Mutations in a minibinder directed at a bacterial DUF4376 domain-containing protein

A tyrosine lay at the centre of the chosen site on a bacterial DUF4376 domain-containing protein, on a helical surface rich in arginine and lysine. All structures and binding outcomes described here were computed, and none came from an experiment.

Target sequence: MIHYDFKPSKLEANGNGSYTYRWDIQEVQVENHFGEAGDNEQTEAGQTTKWTCNEVVVWGMVTNDKLKKAVITHLWDSDKEAKIVNDYNAAQLGILTERSATDDYKEYLQKRKAIKEMIDNDCKELNIIL

Starting minibinder, 88 residues: SERRKEVEEKMDELEEVYERLEEEDGSEELLEELEEKFEELLSIFKDLEGLVEAMMSNFRSNRPKMKEDPEFRKEYFEIMMLQIELLL

Modelled complex:
């Protein structure tokens, strides 16, 4: 999770042939008392606005498929995916008795679908060919 | 793509059969129709014959439980549809 002092863009051209894609961009309020120990007595008692998001970098022409692959690979490495699938298969064979394996697999599938849908919608808003 | 559109049409057919299966709880005829429609959909993925055979074997093994247990049947169908989404 990344923090910014101002609202970051959804897609940023970095200027070196790469682009940063961001999602789950959220405004957060952080309470702090900056300046309480300062000589000029500037006190910002109250809230400071920050922004949080997730981000990945892609190189070259931005396409729908590149964004999906980058985000999915960022969220699940191959060991994590293999564990989720293997635990589900073991539960189906009766080797693993815990319901959590099936619930975890379903959650993984649902989140993967939601990511795909999010990126499709973002591409439409950004005029990126699907 | 045209493959994606064909898969999406077959997914709609599966959902229609499933809705009727819920209305006629545990209908053997509708479970057989669901199995046939699922196999038709998976046949689109000719390059994945081993995976397709594994998915159909799993469906057939769980079909009796889908008949007797509506909560299991619902969960199985939800997972089945999500697995199809992964193939797209």
């Amino acid at each position: 999770m990344i923090h910014y002092d101002f609202k970051p863009s959804k897609l940023e051209a970095n200027g070196n042939g790469s682009y940063t894609y961001r999602w789950d961009i959220q405004e957060v309020q952080v309470e702090n008392h900056f300046g309480e120990a300062g000589d000029n007595e500037q006190t910002e008692a109250g809230q400071t606005t920050k922004w949080t998001c997730n981000e990945v970098v892609v190189w070259g022409m931005v396409t729908n498929d590149k964004l999906k692959k980058a985000v999915i690979t960022h969220l699940w490495d191959s060991d994590k995916e293999a564990k989720i699938v293997n635990d589900y298969n073991a539960a189906q064979l009766g080797i693993l008795t815990e319901r959590s394996a099936t619930d975890d697999y379903k959650e993984y599938l649902q989140k993967r679908k939601a990511i795909k849908e999010m990126i499709d919608n973002d591409c439409k808003e950004l005029n990126i060919i699907l | 793509s045209e493959r994606r559109k064909e898969v999406e049409e077959k997914m709609d057919e599966l959902e229609e059969v499933y809705e009727r299966l819920e209305e006629e709880d545990g209908s053997e005829e509708l479970l057989e129709e669901l199995e046939e429609k699922f196999e038709e959909l998976l046949s689109i993925f000719k390059d994945l014959e081993g995976l397709v055979e594994a998915m159909m074997s799993n469906f057939r093994s769980n079909r009796p439980k889908m008949k007797e247990d509506p909560e299991f049947r619902k969960e199985y169908f939800e997972i089945m549809m999500l697995q199809i989404e992964l193939l797209l």

The starting binder met the target through its fourth helix. Its Ile79 and Gln83 lay against that tyrosine, target Tyr105, with Gln83 also forming a hydrogen bond, while its Leu82 and Leu86 covered target Leu109. Binder Glu75 and Glu78 formed salt bridges with target Arg99 and Lys106, respectively. All mutations were in the binder, and each mutant was made from, and compared with, the running best, initially the starting design.

(1) R4W, E78D, I79W and Q83V were together predicted to be damaging. No reliable binding pose emerged. Binder Ile79 had packed against target Tyr88 and Tyr105, where tryptophan may have been too bulky, and valine could not replace the hydrogen bond of Gln83. The four effects could not be separated.

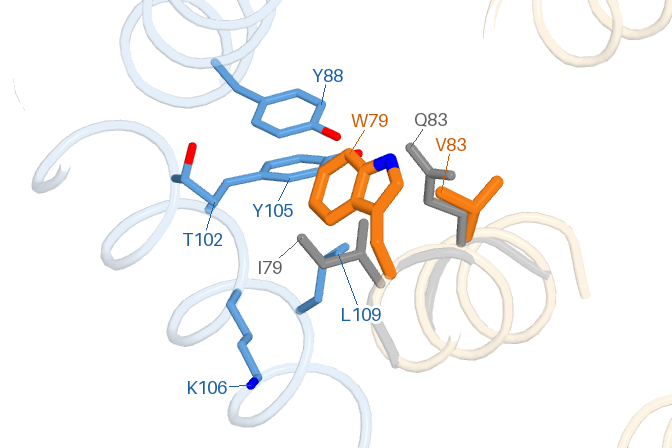
I79W and Q83V superposed on the earlier pose near target Tyr88 and Tyr105, with old side chains gray, new ones orange and target residues blue. These views use one predicted model apiece and draw its polar contacts as dashes; some don't hold up in repeat predictions, and the text doesn't count them.

(2) Q83F alone was predicted to be damaging, and left the binding pose uncertain. Phenylalanine can stack against a tyrosine, but it lacks the amide with which binder Gln83 had bonded to target Tyr105. The position probably needed that polar group, or lacked room for a ring.

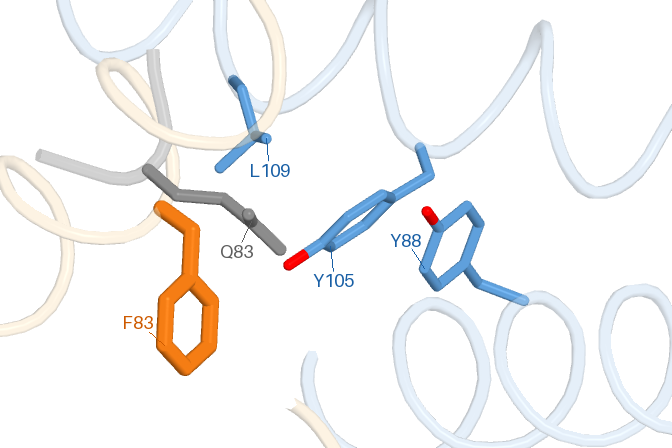
Q83F beside target Tyr88, Tyr105 and Leu109.

(3) The combination of M11L, E75D, E85D and L88N was predicted to be damaging. It shortened two binder acids that had met target Arg99 and Lys113, and replaced a terminal leucine that had grazed target Lys116. Position 11 had made no stable contact. Without a dependable pose, no single mutation could be blamed.

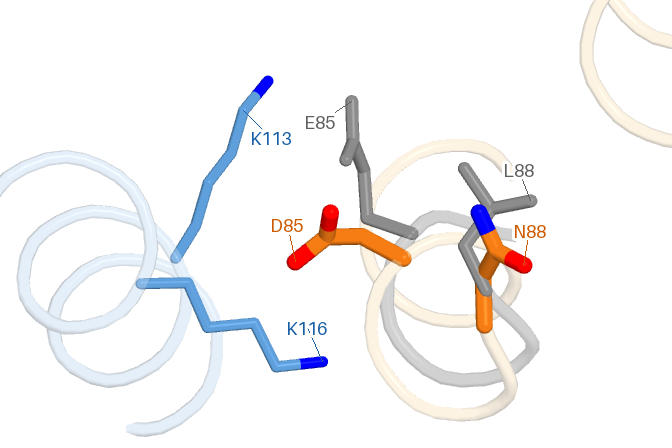
E85D and L88N near target Lys113 and Lys116.

(4) For R4G, E78M, Q83D and E85W, the predicted effect was damaging, and the binder could not be placed with confidence. Methionine removed the charge that had paired with target Lys106, aspartate replaced the amide at target Tyr105, and tryptophan put a large ring beside target Lys113. Any of these could have contributed.

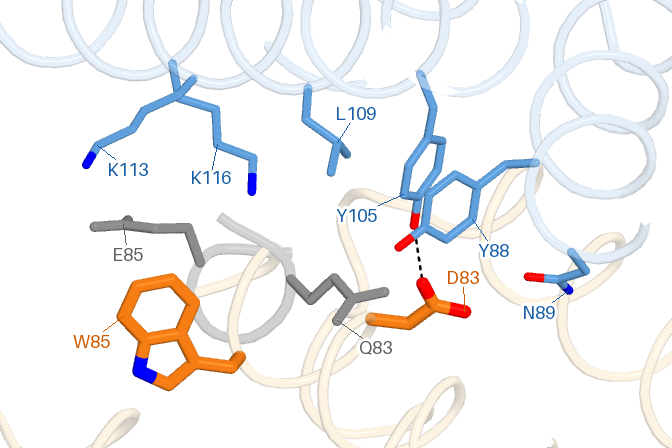
Q83D and E85W with target Tyr105, Leu109, Lys113 and Lys116.

(5) N58L was predicted to be tolerated, with no appreciable change. Asn58, on the binder's third helix, had only brushed target Gln92, and leucine brushed both Gln92 and Tyr88, while binder Gln83 lost its packing against target Tyr105. Such marginal contact apparently offered a hydrophobic side chain little to gain. The starting design remained the running best.

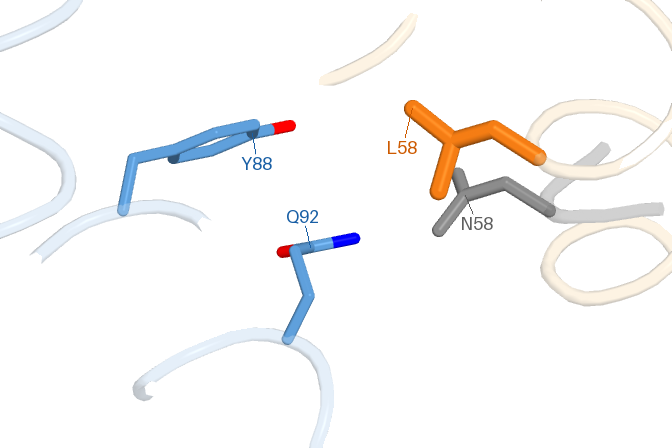
N58L next to target Tyr88 and Gln92.

(6) E75D by itself was predicted to be strongly advantageous. Glutamate had paired with target Arg99 but sat near the like charge of target Asp103. Aspartate, one methylene shorter, bridged both Arg99 and Lys106 and packed against Thr102 of the target, which suggested a better fit between the two positive charges. Binder Glu71 also gained a salt bridge to target Arg99, binder Ile79 reached target Lys106, and binder Glu85 made a backbone hydrogen bond with target Lys116. Binder Glu78 and Gln83 lost some packing but kept their polar bonds. E75D was carried forward; its presence in mutant 3 implied that the accompanying mutations had caused the damage there.

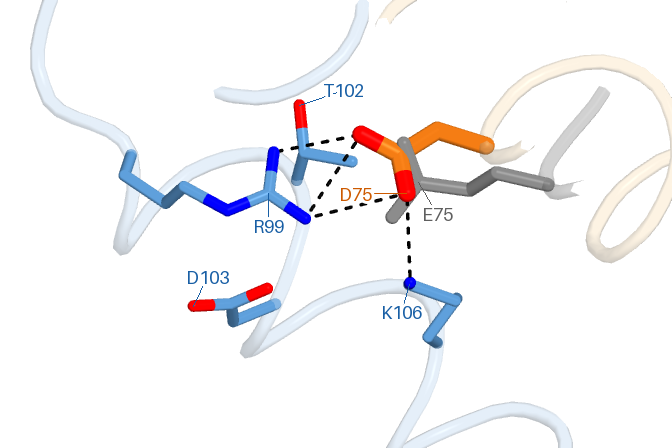
E75D among target Arg99, Thr102, Asp103 and Lys106.

(7) E78K, I79L, L82E and L86F were predicted to be severely damaging as a group. The binder adopted a different pose, in which its Lys78 had no stable partner and its Leu79 lay against target Tyr88, Asn89, Gln92 and Leu93. Binder Glu82 formed a hydrogen bond with target Tyr88, and binder Phe86 rested on target Tyr105 and Leu109. Reversing the charge facing target Lys106 and placing an acid at target Leu109 may have disfavored the original arrangement.

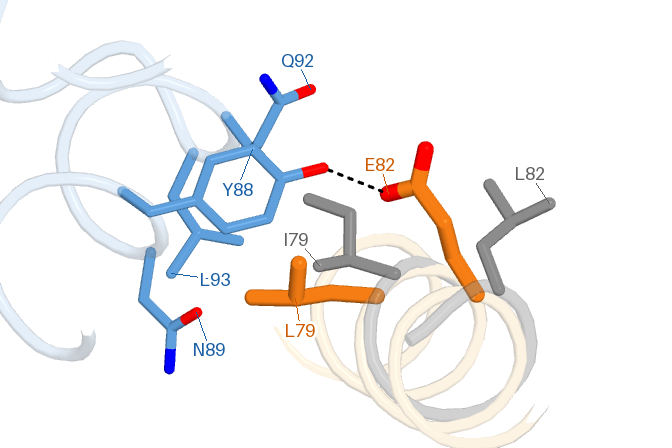
I79L and L82E near target Tyr88, Asn89, Gln92 and Leu93, with the old binder superposed on the mutant's pose.

(8) The set N58Q, D75N, E78D and Q83N was predicted to be highly damaging, and yielded no trustworthy pose. Although each exchange was chemically modest, D75N removed the charge shared by target Arg99 and Lys106. The others altered the reach of side chains that, in the running best, bonded to target Gln92, Lys106 and Tyr105. Charge and length may both have mattered.

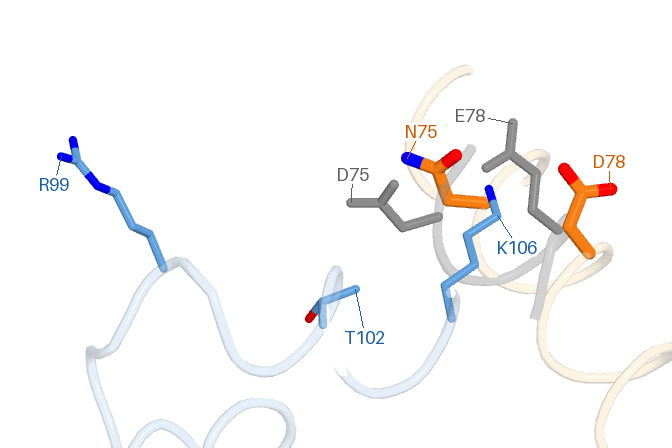
D75N and E78D facing target Arg99, Thr102 and Lys106.

(9) Y76V was predicted to be severely damaging. Binder Tyr76 had only skimmed target Tyr88 and Gln92, and valine made no lasting contact. So small a loss did not explain the result. The ring may have supported the binder's own structure, and valine is also less suited to a helix.

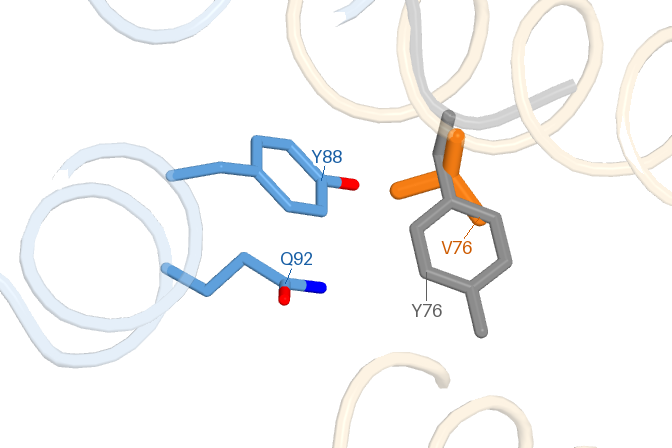
Y76V near target Tyr88 and Gln92.

(10) The single mutation I79D was predicted to be highly damaging, with no credible pose remaining. Binder Ile79 had nestled among target Tyr88, Tyr105 and Lys106. Aspartate offered less nonpolar surface and would be costly to shield from water, so this spot appeared to need a hydrophobic residue despite the nearby lysine.

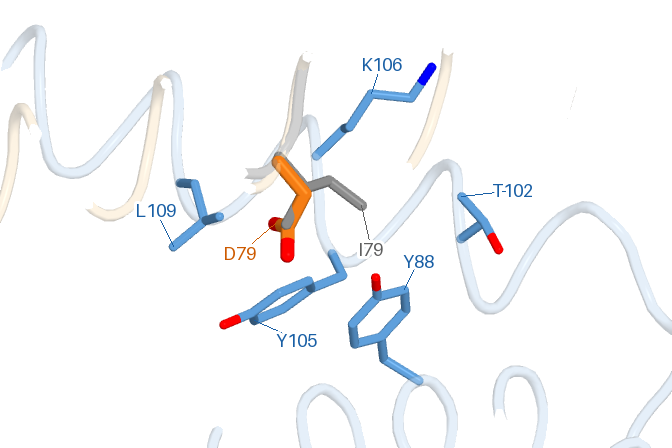
I79D superposed on the earlier pose among target Tyr88, Tyr105 and Lys106.

(11) Combining N58L, E71D, D75R and L88I was predicted to be severely damaging. No pose was well defined. Arginine at binder position 75 would face the positive charges of target Arg99 and Lys106, making repulsion a plausible cause. However, the mutant also shortened a second partner of Arg99 and removed the amide bonded to target Gln92.

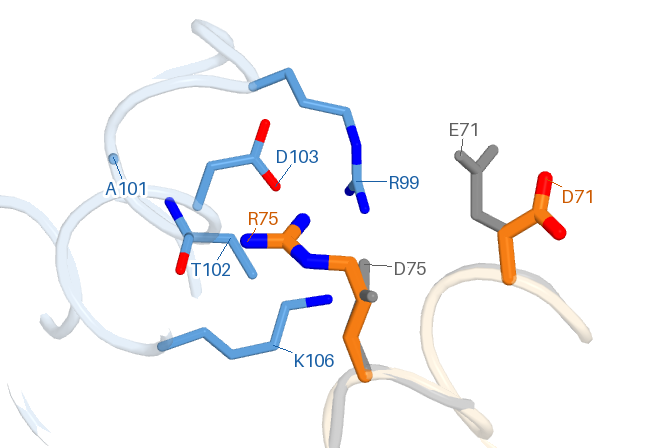
D75R and E71D superposed on the earlier pose near target Arg99, Asp103 and Lys106.

(12) For E71N, E78A, L82M and Q83E, the prediction was again strongly damaging, with an unresolved pose. The first two mutations removed acids paired with target Arg99 and Lys106. The other two altered the packing on target Leu109 and Gln110 and the hydrogen-bond partner of target Tyr105. An acid added at position 83 evidently did not compensate.

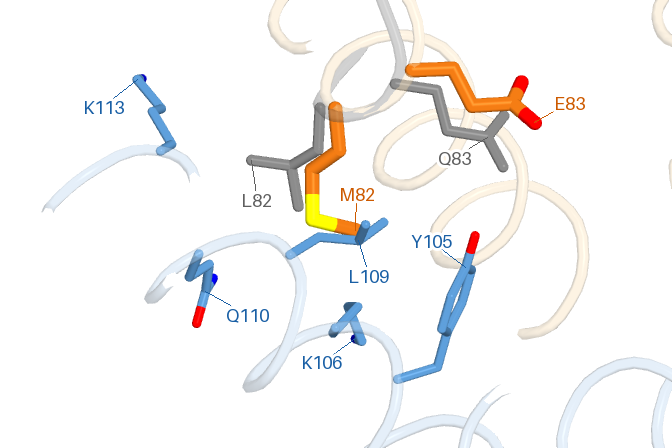
Q83E and L82M superposed on the earlier pose beside target Tyr105, Leu109 and Gln110.

(13) K65R was predicted to be tolerated, leaving binding about the same. Lys65, on the binder's third helix, had no stable contact, and arginine just reached target Ala91 and Gln92. Keeping the charge at a peripheral position probably changed little. The mutation was not retained.

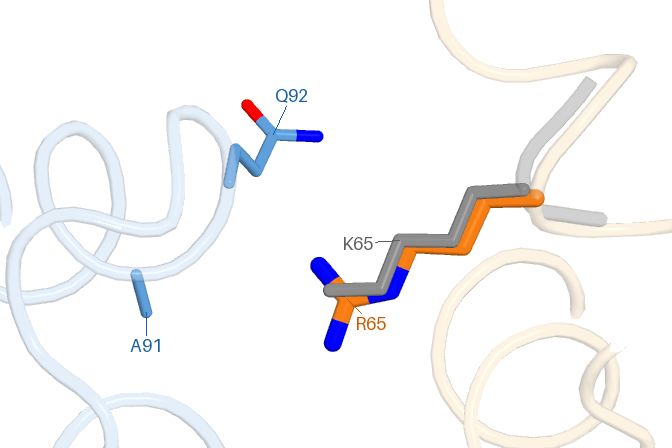
K65R near target Ala91 and Gln92.

(14) R4Y, Q83Y, L86T and L88K were jointly predicted to be very damaging, and gave no reliable pose. R4Y removed a positive charge near target Lys116, but L88K introduced another. Threonine offered less surface than leucine to target Leu109, Arg112 and Lys113. Position 83 again received an aromatic ring, which may have contributed, given mutant 2.

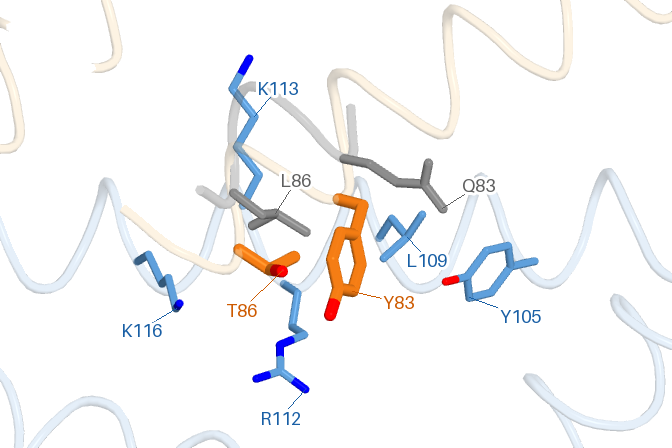
L86T and Q83Y with target Tyr105, Leu109, Arg112 and Lys113.

(15) S61N, F77H, E85D and L86D were together predicted to be advantageous. Binder Leu86 had packed against target Leu109, Arg112 and Lys113. Aspartate kept the packing on Arg112, formed salt bridges with Arg112 and Lys116, and made a backbone hydrogen bond with Lys116. Binder Asp85 still lay against target Lys113, giving up the glutamate's polar bonds but also its proximity to target Glu117. Binder Arg4 no longer approached target Lys116, and positions 61 and 77 had no stable contact before or after. The new salt bridges offered a likely explanation, although no mutant isolated L86D. All four mutations entered the running best.

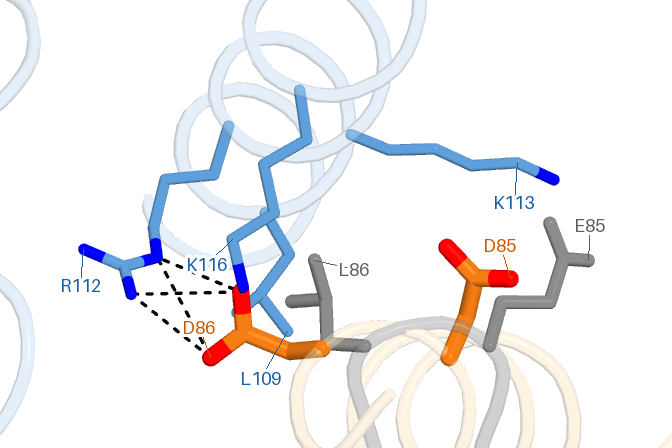
L86D and E85D among target Leu109, Arg112, Lys113 and Lys116.

(16) Y76F was predicted to be damaging. Phenylalanine brushed target Tyr88 and Gln92 as tyrosine had, but the hydrogen bond between binder Asn58 and target Gln92 disappeared. Taken with the larger penalty for valine, this suggested that both ring and hydroxyl helped, perhaps by positioning neighboring side chains.

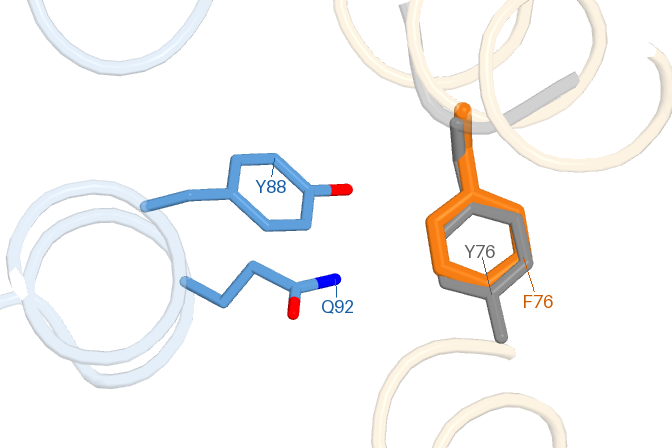
Y76F beside target Tyr88 and Gln92.

(17) D75V, I79V, D85H and D86F were predicted to be severely damaging in combination. The binder lost three acids, two of which had bridged target Arg99, Lys106, Arg112 and Lys116, and its side chain against target Tyr105 became smaller. No convincing pose remained, consistent with a need for negative charge at both ends of the site.

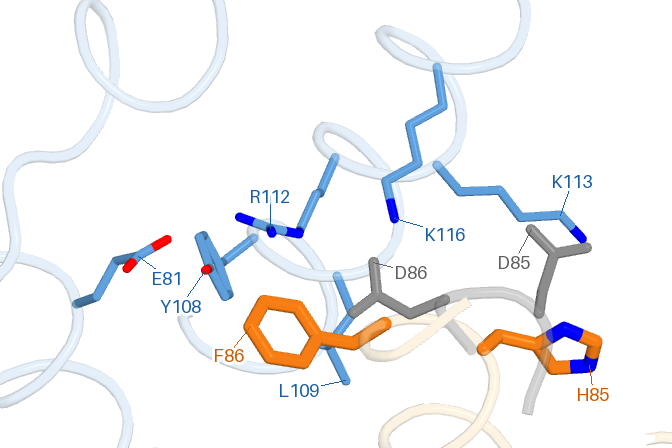
D86F and D85H near target Leu109, Arg112, Lys113 and Lys116.

(18) The mutant carrying E71D, D75E, D85E and D86L was predicted to be highly damaging, and its pose was indeterminate. Three mutations restored starting residues, undoing the aspartates that had met target Lys106 and Arg112, among others, while E71D shortened a partner of target Arg99. The result agreed with mutants 6 and 15, without separating the contributions.

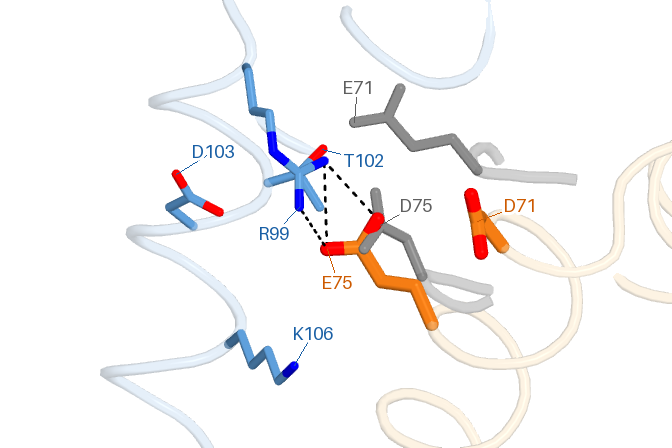
D75E and E71D with target Arg99, Thr102, Asp103 and Lys106.

(19) E68K was predicted to be tolerated, with essentially no change. Neither residue at this position on the binder's third helix made stable contact with the target, which probably explained why a charge reversal mattered so little. It was not carried forward.

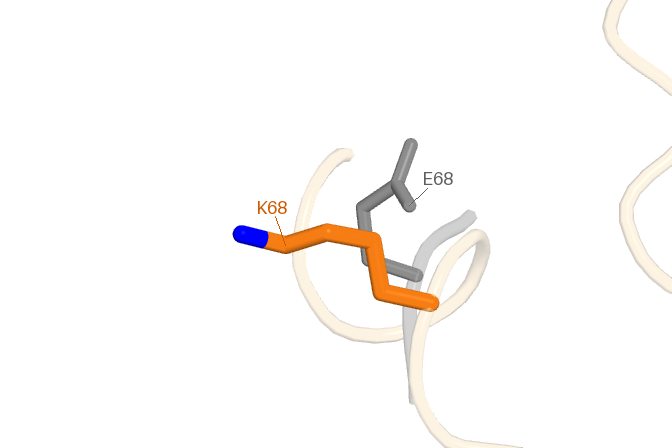
E68K, with no target residue close enough to be drawn.

The best design overall was mutant 15, which differed from the start by S61N, E75D, F77H, E85D and L86D. Its predicted binding was far better than that of the starting design, and its interface was modelled with confidence.

Final sequence: SERRKEVEEKMDELEEVYERLEEEDGSEELLEELEEKFEELLSIFKDLEGLVEAMMSNFRNNRPKMKEDPEFRKDYHEIMMLQIDDLL

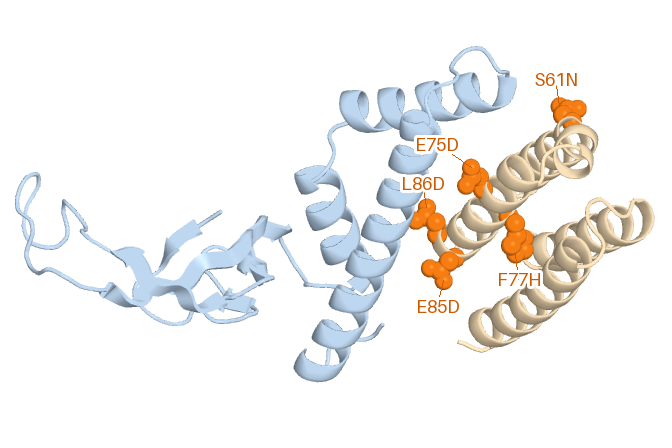
The final complex, with the target pale blue, the binder pale orange and side chains differing from the start as orange spheres.

The predictions favored a helix with a hydrophobic centre and acidic ends. At one end, the best-supported choice was binder Asp75 between target Arg99 and Lys106, flanked by binder Glu71 and Glu78. At the other, binder Asp86 paired with target Arg112 and Lys116 and binder Asp85 lay against target Lys113, although these two were introduced only with other mutations. In the centre, the favored residues were the aliphatic Ile79 against target Tyr88 and Tyr105, Leu82 against target Leu109 and Gln110, and Gln83 as a hydrogen-bond partner for target Tyr105. Beside them, binder Tyr76 was preferred despite its slight contact, and binder Asn58 bonded to target Gln92. The single mutants argued against an acid at position 79, phenylalanine at 83, and loss of the ring or hydroxyl at 76. The combined mutants argued, less directly, against neutralizing or reversing the acids that faced the target's arginines and lysines.